A nanobody against a dinitrogenase iron-molybdenum cofactor biosynthesis domain

The surface this nanobody covers is a helix carrying acidic and hydrophobic side chains, flanked by loops that offer a lysine, more acids and some exposed backbone. It belongs to a dinitrogenase iron-molybdenum cofactor biosynthesis domain-containing protein from Campylobacterota. The structures here are predictions, and every verdict on binding is computed from their interfaces rather than measured.

The target sequence: MVVVIPVNNDNLEEAKITSFNDANFFLFLTLSTGAKIENYKFKKSFQDEMFDYIVVNNKNEELDEVFELGARALLARKNMYVEDIVEAIMFSELDEII

The starting nanobody: QVQLQESGGGLVQAGGSLTLSCAVSGLTSRVRLVGWFRQAPGKEREFVAAIRWRTGRTYYTDSVKGRFTISRDNAKNTVFLQMNSLKPEDTAVYYCAAQTRLLSVMGPDEEDYDYWGQGTQVTVSS

The two are predicted to dock like this:
Amino acid sequence: MVVVIPVNNDNLEEAKITSFNDANFFLFLTLSTGAKIENYKFKKSFQDEMFDYIVVNNKNEELDEVFELGARALLARKNMYVEDIVEAIMFSELDEII
Amino acid sequence: QVQLQESGGGLVQAGGSLTLSCAVSGLTSRVRLVGWFRQAPGKEREFVAAIRWRTGRTYYTDSVKGRFTISRDNAKNTVFLQMNSLKPEDTAVYYCAAQTRLLSVMGPDEEDYDYWGQGTQVTVSS
């Protein structure tokens, strides 16, 4: 499963979710079904690579392009650390935006 | 840069209780997850429990659920493993370990831990 998170920096352990406009990077996480980060990379945009989910910090984000790419969107709280978002995904604690 | 020291091991009768401690020192701001593993004679080391350092969320292997409790002292850099209803099959050397890289959130895989304590012996007699 590939999850994208717009983030404020490129340090996996310190990065926090941002809006699309405030993102310095888009973090691509490859997650195992078990809870493991198999791989990660930081990119400048989300359009150039396949992914399953994007995580957003507000329900008013512009998601048309996400849905056109065939991906889904999850809603996190503002200012969550990447660590907290991965934990919330593992426990199905994030609502999907349809 | 992170050091771990276990204490609290010993001999206890079946059905008894024991509390293990793991003192965490050094660059503790880098710690993401602390786990307990155990190795019985002639067996591979196995996962017991883990606690997320910042959130306090806990994870257990099935054989210890309801009997063991992992916790952290909020004021200290110490992790505890409270072991209740002990059985002879719980006899092992218990190791605490830490992850400082974000590789897993549940922490069952020992290869994801980059710092290890030296272990403490727990012996449960019949």

Residues are numbered sequentially along each chain, without an antibody numbering scheme. In the starting model, the binder's CDR2 sets R52, R54 and R57 against the target's acidic E83, D84, E87 and E93. CDR3 pairs its backbone with target A35 and I37, and gathers its own acids around target K36.

The first variant makes the mutation R32→L in CDR1, and predicted binding is stronger. The arginine lies against target E13 and forms a salt bridge with E83, while the leucine touches both without a charge. Binder R54 also shifts, trading its salt bridge with target D84 for one with E14 and a hydrogen bond to the E13 backbone, and binder M106 leaves target A35. Since binder R52 and R54 already pair with E83, the leucine may relieve a crowding of positive charge. This becomes the working design.

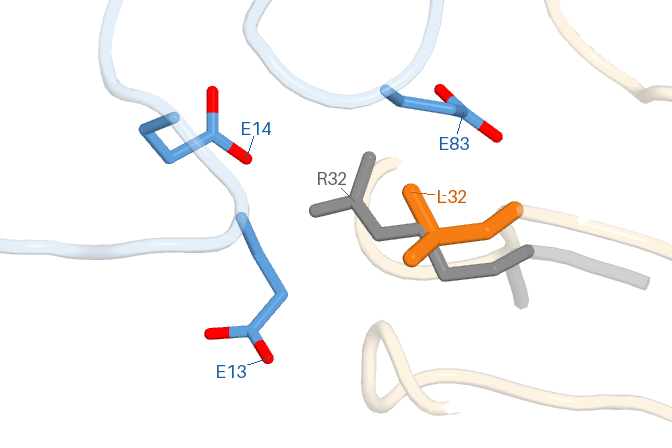
R32→L beside target E13, E14 and E83, with the old side chain in gray, the new one in orange and target residues in blue. Dashes in these pictures mark polar contacts in a single prediction; the text follows the consensus of the predictions, so the two can differ.

With L102→I in CDR3, predicted binding is much weaker. The leucine nestles among target L12, E13, I37, V82 and E83. Isoleucine keeps most of these neighbors and the backbone hydrogen bond to E13, but no longer reaches V82. Elsewhere, binder R54 loses its new links to target E13 and E14, and binder V105 picks up target M90. Moving the branch closer to the backbone probably spoils a close fit, so the leucine stays.

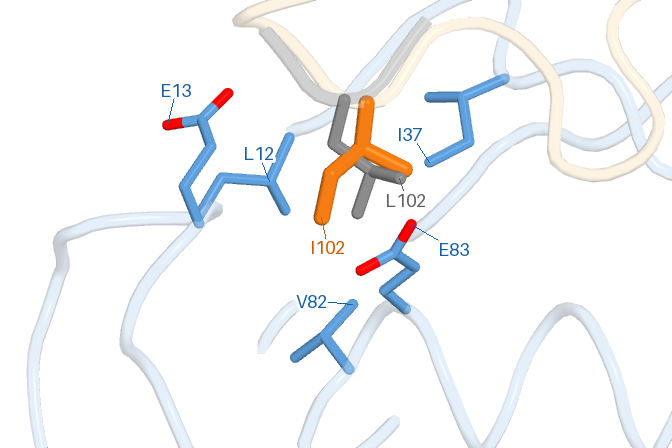
L102→I among target L12, E13, I37, V82 and E83.

M106→T, further along CDR3, leaves predicted binding about the same. The methionine has no consistent partner in the working design, and the threonine rests against target M90. That contact apparently adds little, and the mutation is not kept.

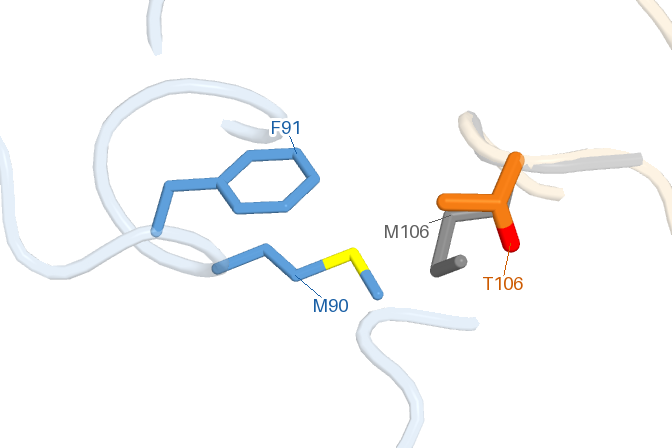
M106→T with target M90 and F91.

The next variant combines V105→I and P108→I in CDR3 and is predicted to bind more strongly. Where the valine touches target V86 and E87, the longer I105 also reaches A35 and M90, plausibly filling a hydrophobic space between loop and helix. Binder T55 gains a hydrogen bond to target E87 as well. Position 108 makes no lasting contact as either residue, though this variant alone cannot divide the credit. Both mutations enter the working design.

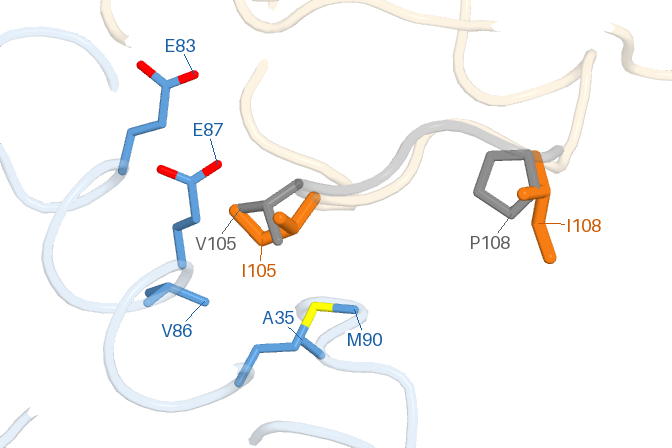
V105→I and P108→I with target A35, E83, V86, E87 and M90.

Predicted binding hardly moves with L33→A in CDR1. Neither side chain engages the target, but other contacts shift. Binder R54 regains target D84 and binder I105 reaches E83, while binder R52, L102 and D112 lose contacts with target E83, V82 and K36, respectively. These changes may offset one another or simply be minor, and L33 remains.

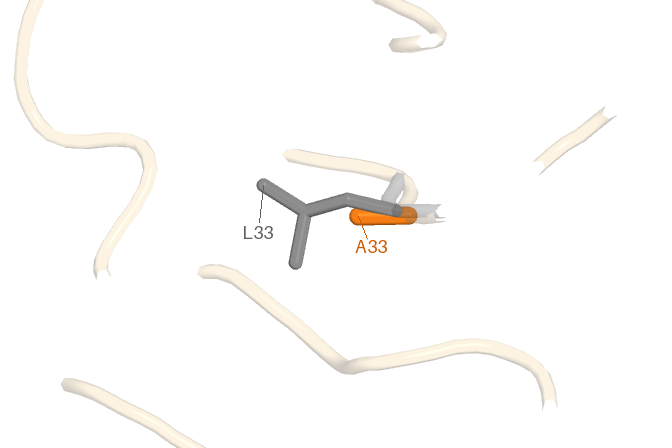
L33→A, with no target residue near enough to draw.

Y59→F in CDR2 strengthens predicted binding. The tyrosine leans on target F91 and hydrogen bonds to E87, and phenylalanine keeps only the ring contact. Meanwhile binder T55 settles against target E87, and binder R54 forms a salt bridge with D84. The hydroxyl may be dispensable because binder T55 and R57 already give E87 polar partners, and a hydrogen bond must repay the cost of shedding water. F59 is carried forward.

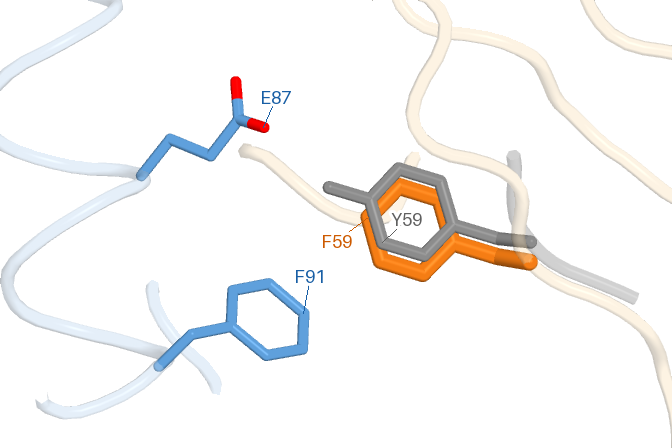
Y59→F beside target E87 and F91.

Pairing L33→A with T58→A in CDR2 makes no real difference to predicted binding. Neither position holds the target before or after. Binder R52 lies less closely against target E83, and binder D109 and D112 lose their salt bridges to K36, at no evident cost. The working design is unchanged.

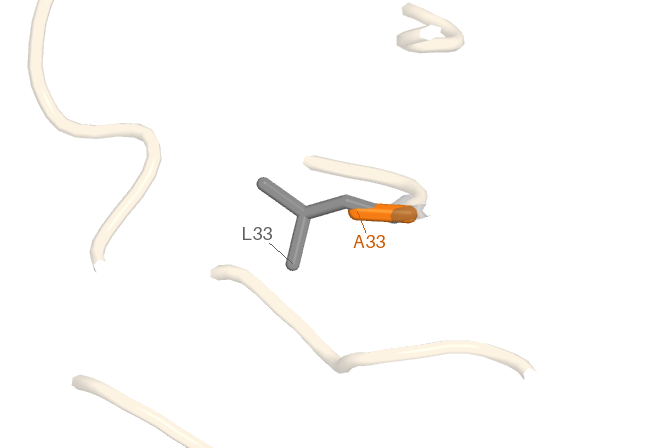
L33→A, with no target residue within drawing range.

When M106→T is tried on the current working design, predicted binding is again level. By now the methionine touches target M90, and threonine does the same. The contact seems not to need a long side chain, but with nothing gained, M106 stays.

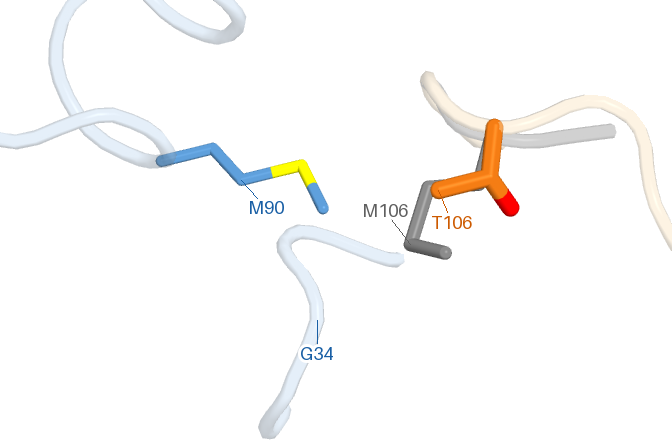
M106→T near target G34 and M90.

L33→A and M106→T together also give essentially unchanged predicted binding. Binder T106 preserves the contact with target M90, and A33 stays out of the interface. The close contact of binder R52 with target E83 and the salt bridge from binder D112 to K36 drop out, as in the earlier A33 variants. Neither mutation is adopted.

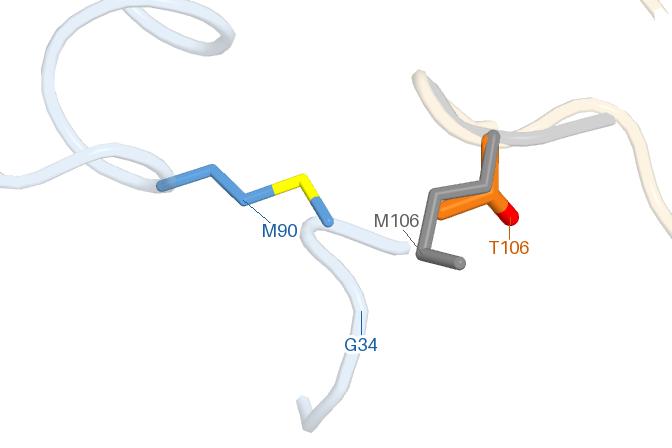
M106→T from the paired variant, with target G34 and M90.

L33→A on its own, now in the presence of F59, neither strengthens nor weakens predicted binding. The position still has no target partner, yet binder R52 again eases away from target E83, and binder D109 and D112 release K36. The leucine may help arrange the neighboring loops, and it is retained.

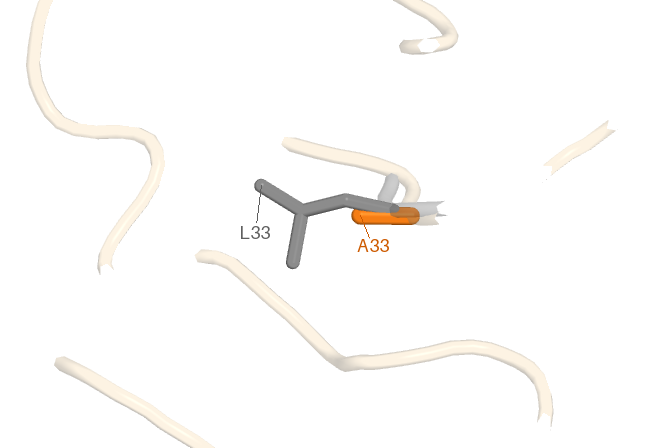
L33→A, too far from the target for any of its residues to be drawn.

The variant carrying D112→S in CDR3 has weaker predicted binding. The aspartate forms a salt bridge with target K36, whereas the neutral serine finds no regular partner. Lost charge attraction is the likely cause, but the same bridge disappears harmlessly in the A33 variants. Perhaps a negative charge near the lysine matters more than one fixed pairing. The working design keeps D112.

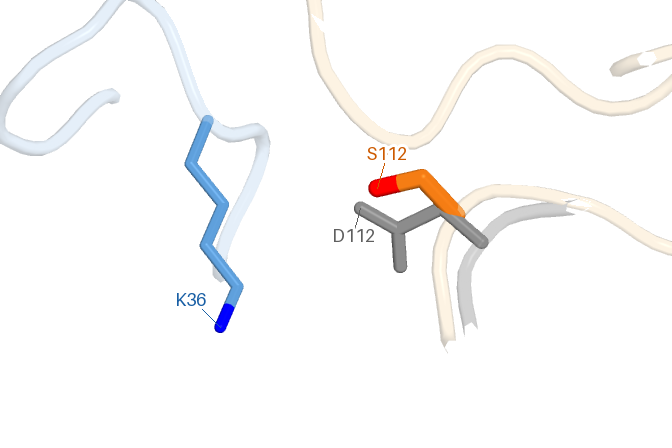
D112→S opposite target K36.

R54→H in CDR2 weakens predicted binding. The arginine lies along target Y81 and pairs with both E83 and D84, while histidine manages only a hydrogen bond to E83. Being shorter and mostly uncharged, it presumably cannot serve this acidic end of the helix as well, and it is set aside.

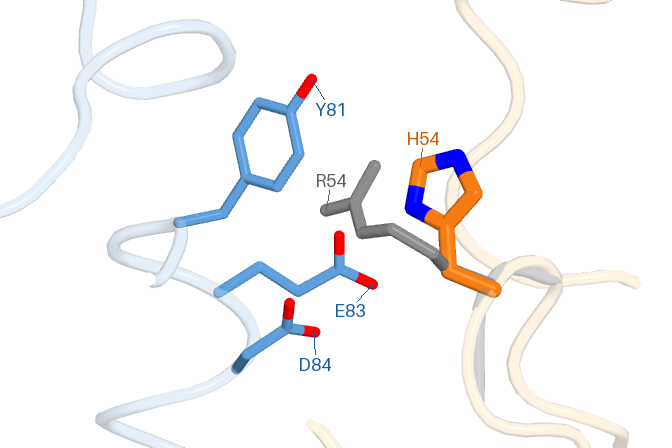
R54→H with target Y81, E83 and D84.

With R57→E in CDR2 and S104→M in CDR3, predicted binding is far weaker. In the working design, binder R57 lies across target E87 and F91 and forms salt bridges with E87 and E93, while binder S104 touches target K36. The variant cannot be placed reliably on the target, so its contacts are unknown. A glutamate would be expected to repel those acids, and methionine might crowd the region where the backbones pair. Either or both could be responsible, and neither is kept.

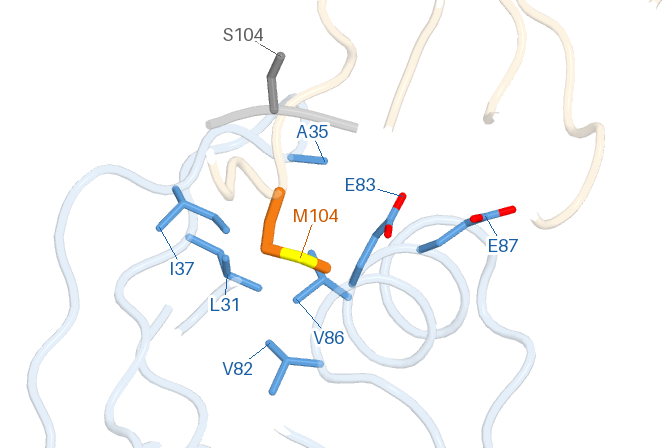
S104→M, with the variant laid onto the working design's pose, among target L31, A35, I37, V82, E83, V86 and E87.

G56→Q and T58→A, both in CDR2, leave predicted binding much where it is. Although they flank binder R57, neither position makes a persistent contact with the target in either form, which probably explains the tolerance. The original residues remain.

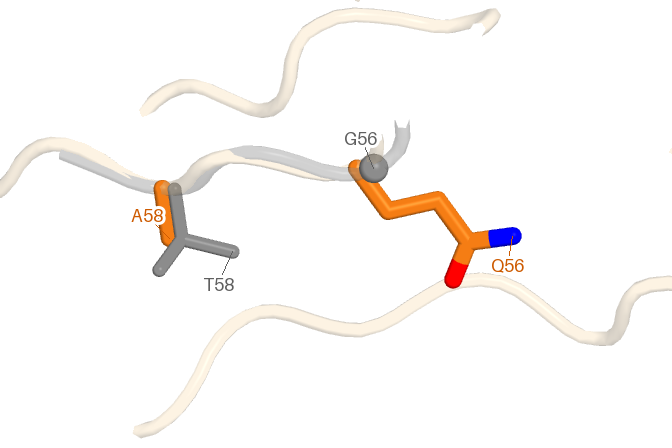
G56→Q and T58→A, with no target residue close enough to show.

A variant with Q99→M and M106→T in CDR3 is predicted to bind about as strongly as the working design. Position 99 stays clear of the target as glutamine or methionine, and position 106 meets target M90 either way. The pair is not taken up.

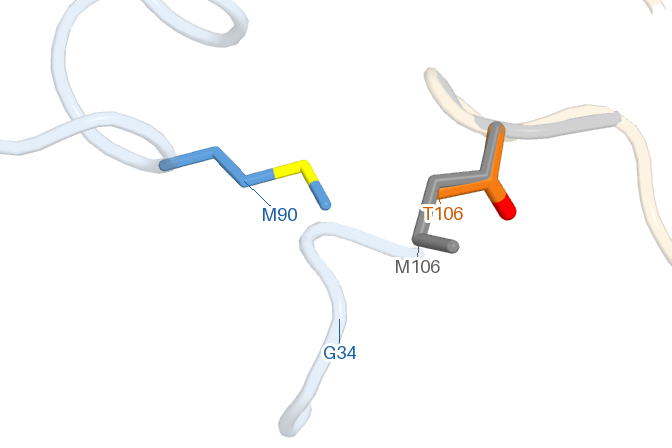
M106→T alongside target G34 and M90.

Combining R54→Y and F59→W in CDR2 makes predicted binding much weaker. The tyrosine only grazes target E83, giving up the arginine's salt bridges to E83 and D84 and its contact with Y81. The tryptophan still sits against target F91. Losing the arginine is a plausible cause, given the histidine result, but the larger ring at 59 is never tested alone and may contribute. Both mutations are dropped.

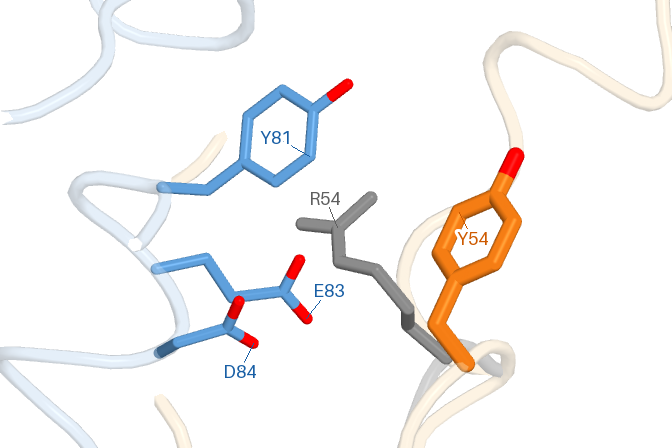
R54→Y facing target Y81, E83 and D84.

I105→V restores the starting residue at this CDR3 position, and predicted binding is weaker. Both side chains touch target A35, V86, E87 and M90 here, so the set of partners does not explain the difference; isoleucine's extra carbon may simply fill the space more snugly. Because binder I108 is still present, this variant shows that I105 contributes in its own right, and the isoleucine stays.

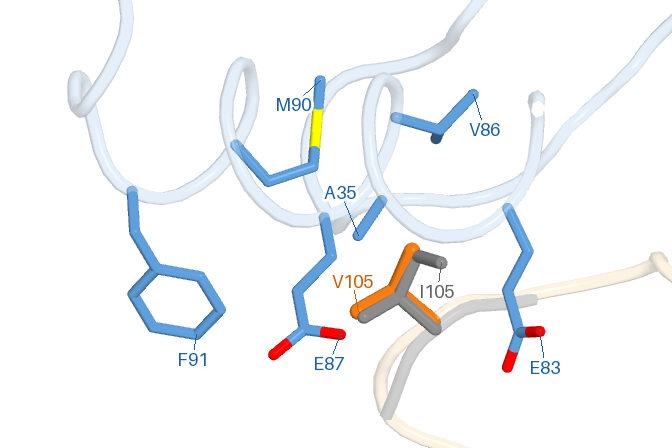
I105→V among target A35, E83, V86, E87, M90 and F91.

The best design of the run therefore carries R32→L, Y59→F, V105→I and P108→I. Its predicted binding is much stronger than that of the starting nanobody, and its interface is modelled with confidence.

Its sequence: QVQLQESGGGLVQAGGSLTLSCAVSGLTSRVLLVGWFRQAPGKEREFVAAIRWRTGRTFYTDSVKGRFTISRDNAKNTVFLQMNSLKPEDTAVYYCAAQTRLLSIMGIDEEDYDYWGQGTQVTVSS

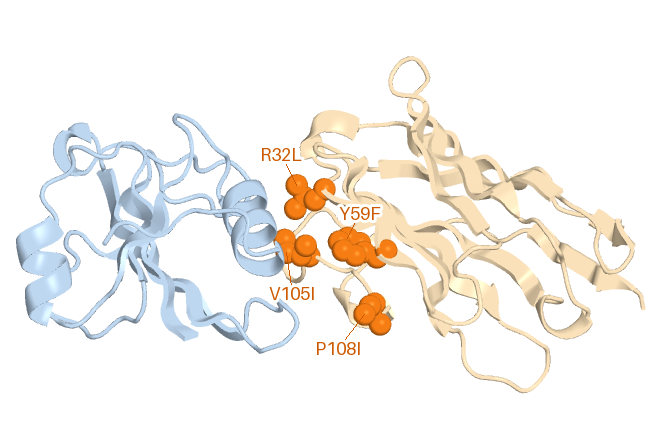
The whole final complex, with the target in pale blue, the binder in pale orange and the side chains that differ from the start as orange spheres.

Against this target, the predictions favor long, positive side chains in CDR2: binder R52 and R54 at target E83, with R54 also reaching D84, and binder R57 at target E87 and E93. Of these, only R54 is tested alone. In CDR3 they favor negative charge near target K36, supplied by binder D112 and, judging from contacts, D109, while the backbone of binder L103 pairs with target I37.

Between these charges, the predictions prefer well-fitted hydrophobic residues on the binder: leucine over arginine at 32, phenylalanine over tyrosine at 59, leucine over isoleucine at 102 and isoleucine over valine at 105. The mutations tried at 33, 56, 58, 99 and 106 make little difference, and the contribution of I108 is unresolved. The changes to avoid, on this computed evidence, are branching next to the backbone at 102, a smaller side chain at 105, removal of the charge at 54 or 112, and an acid at 57 combined with a bulky residue at 104.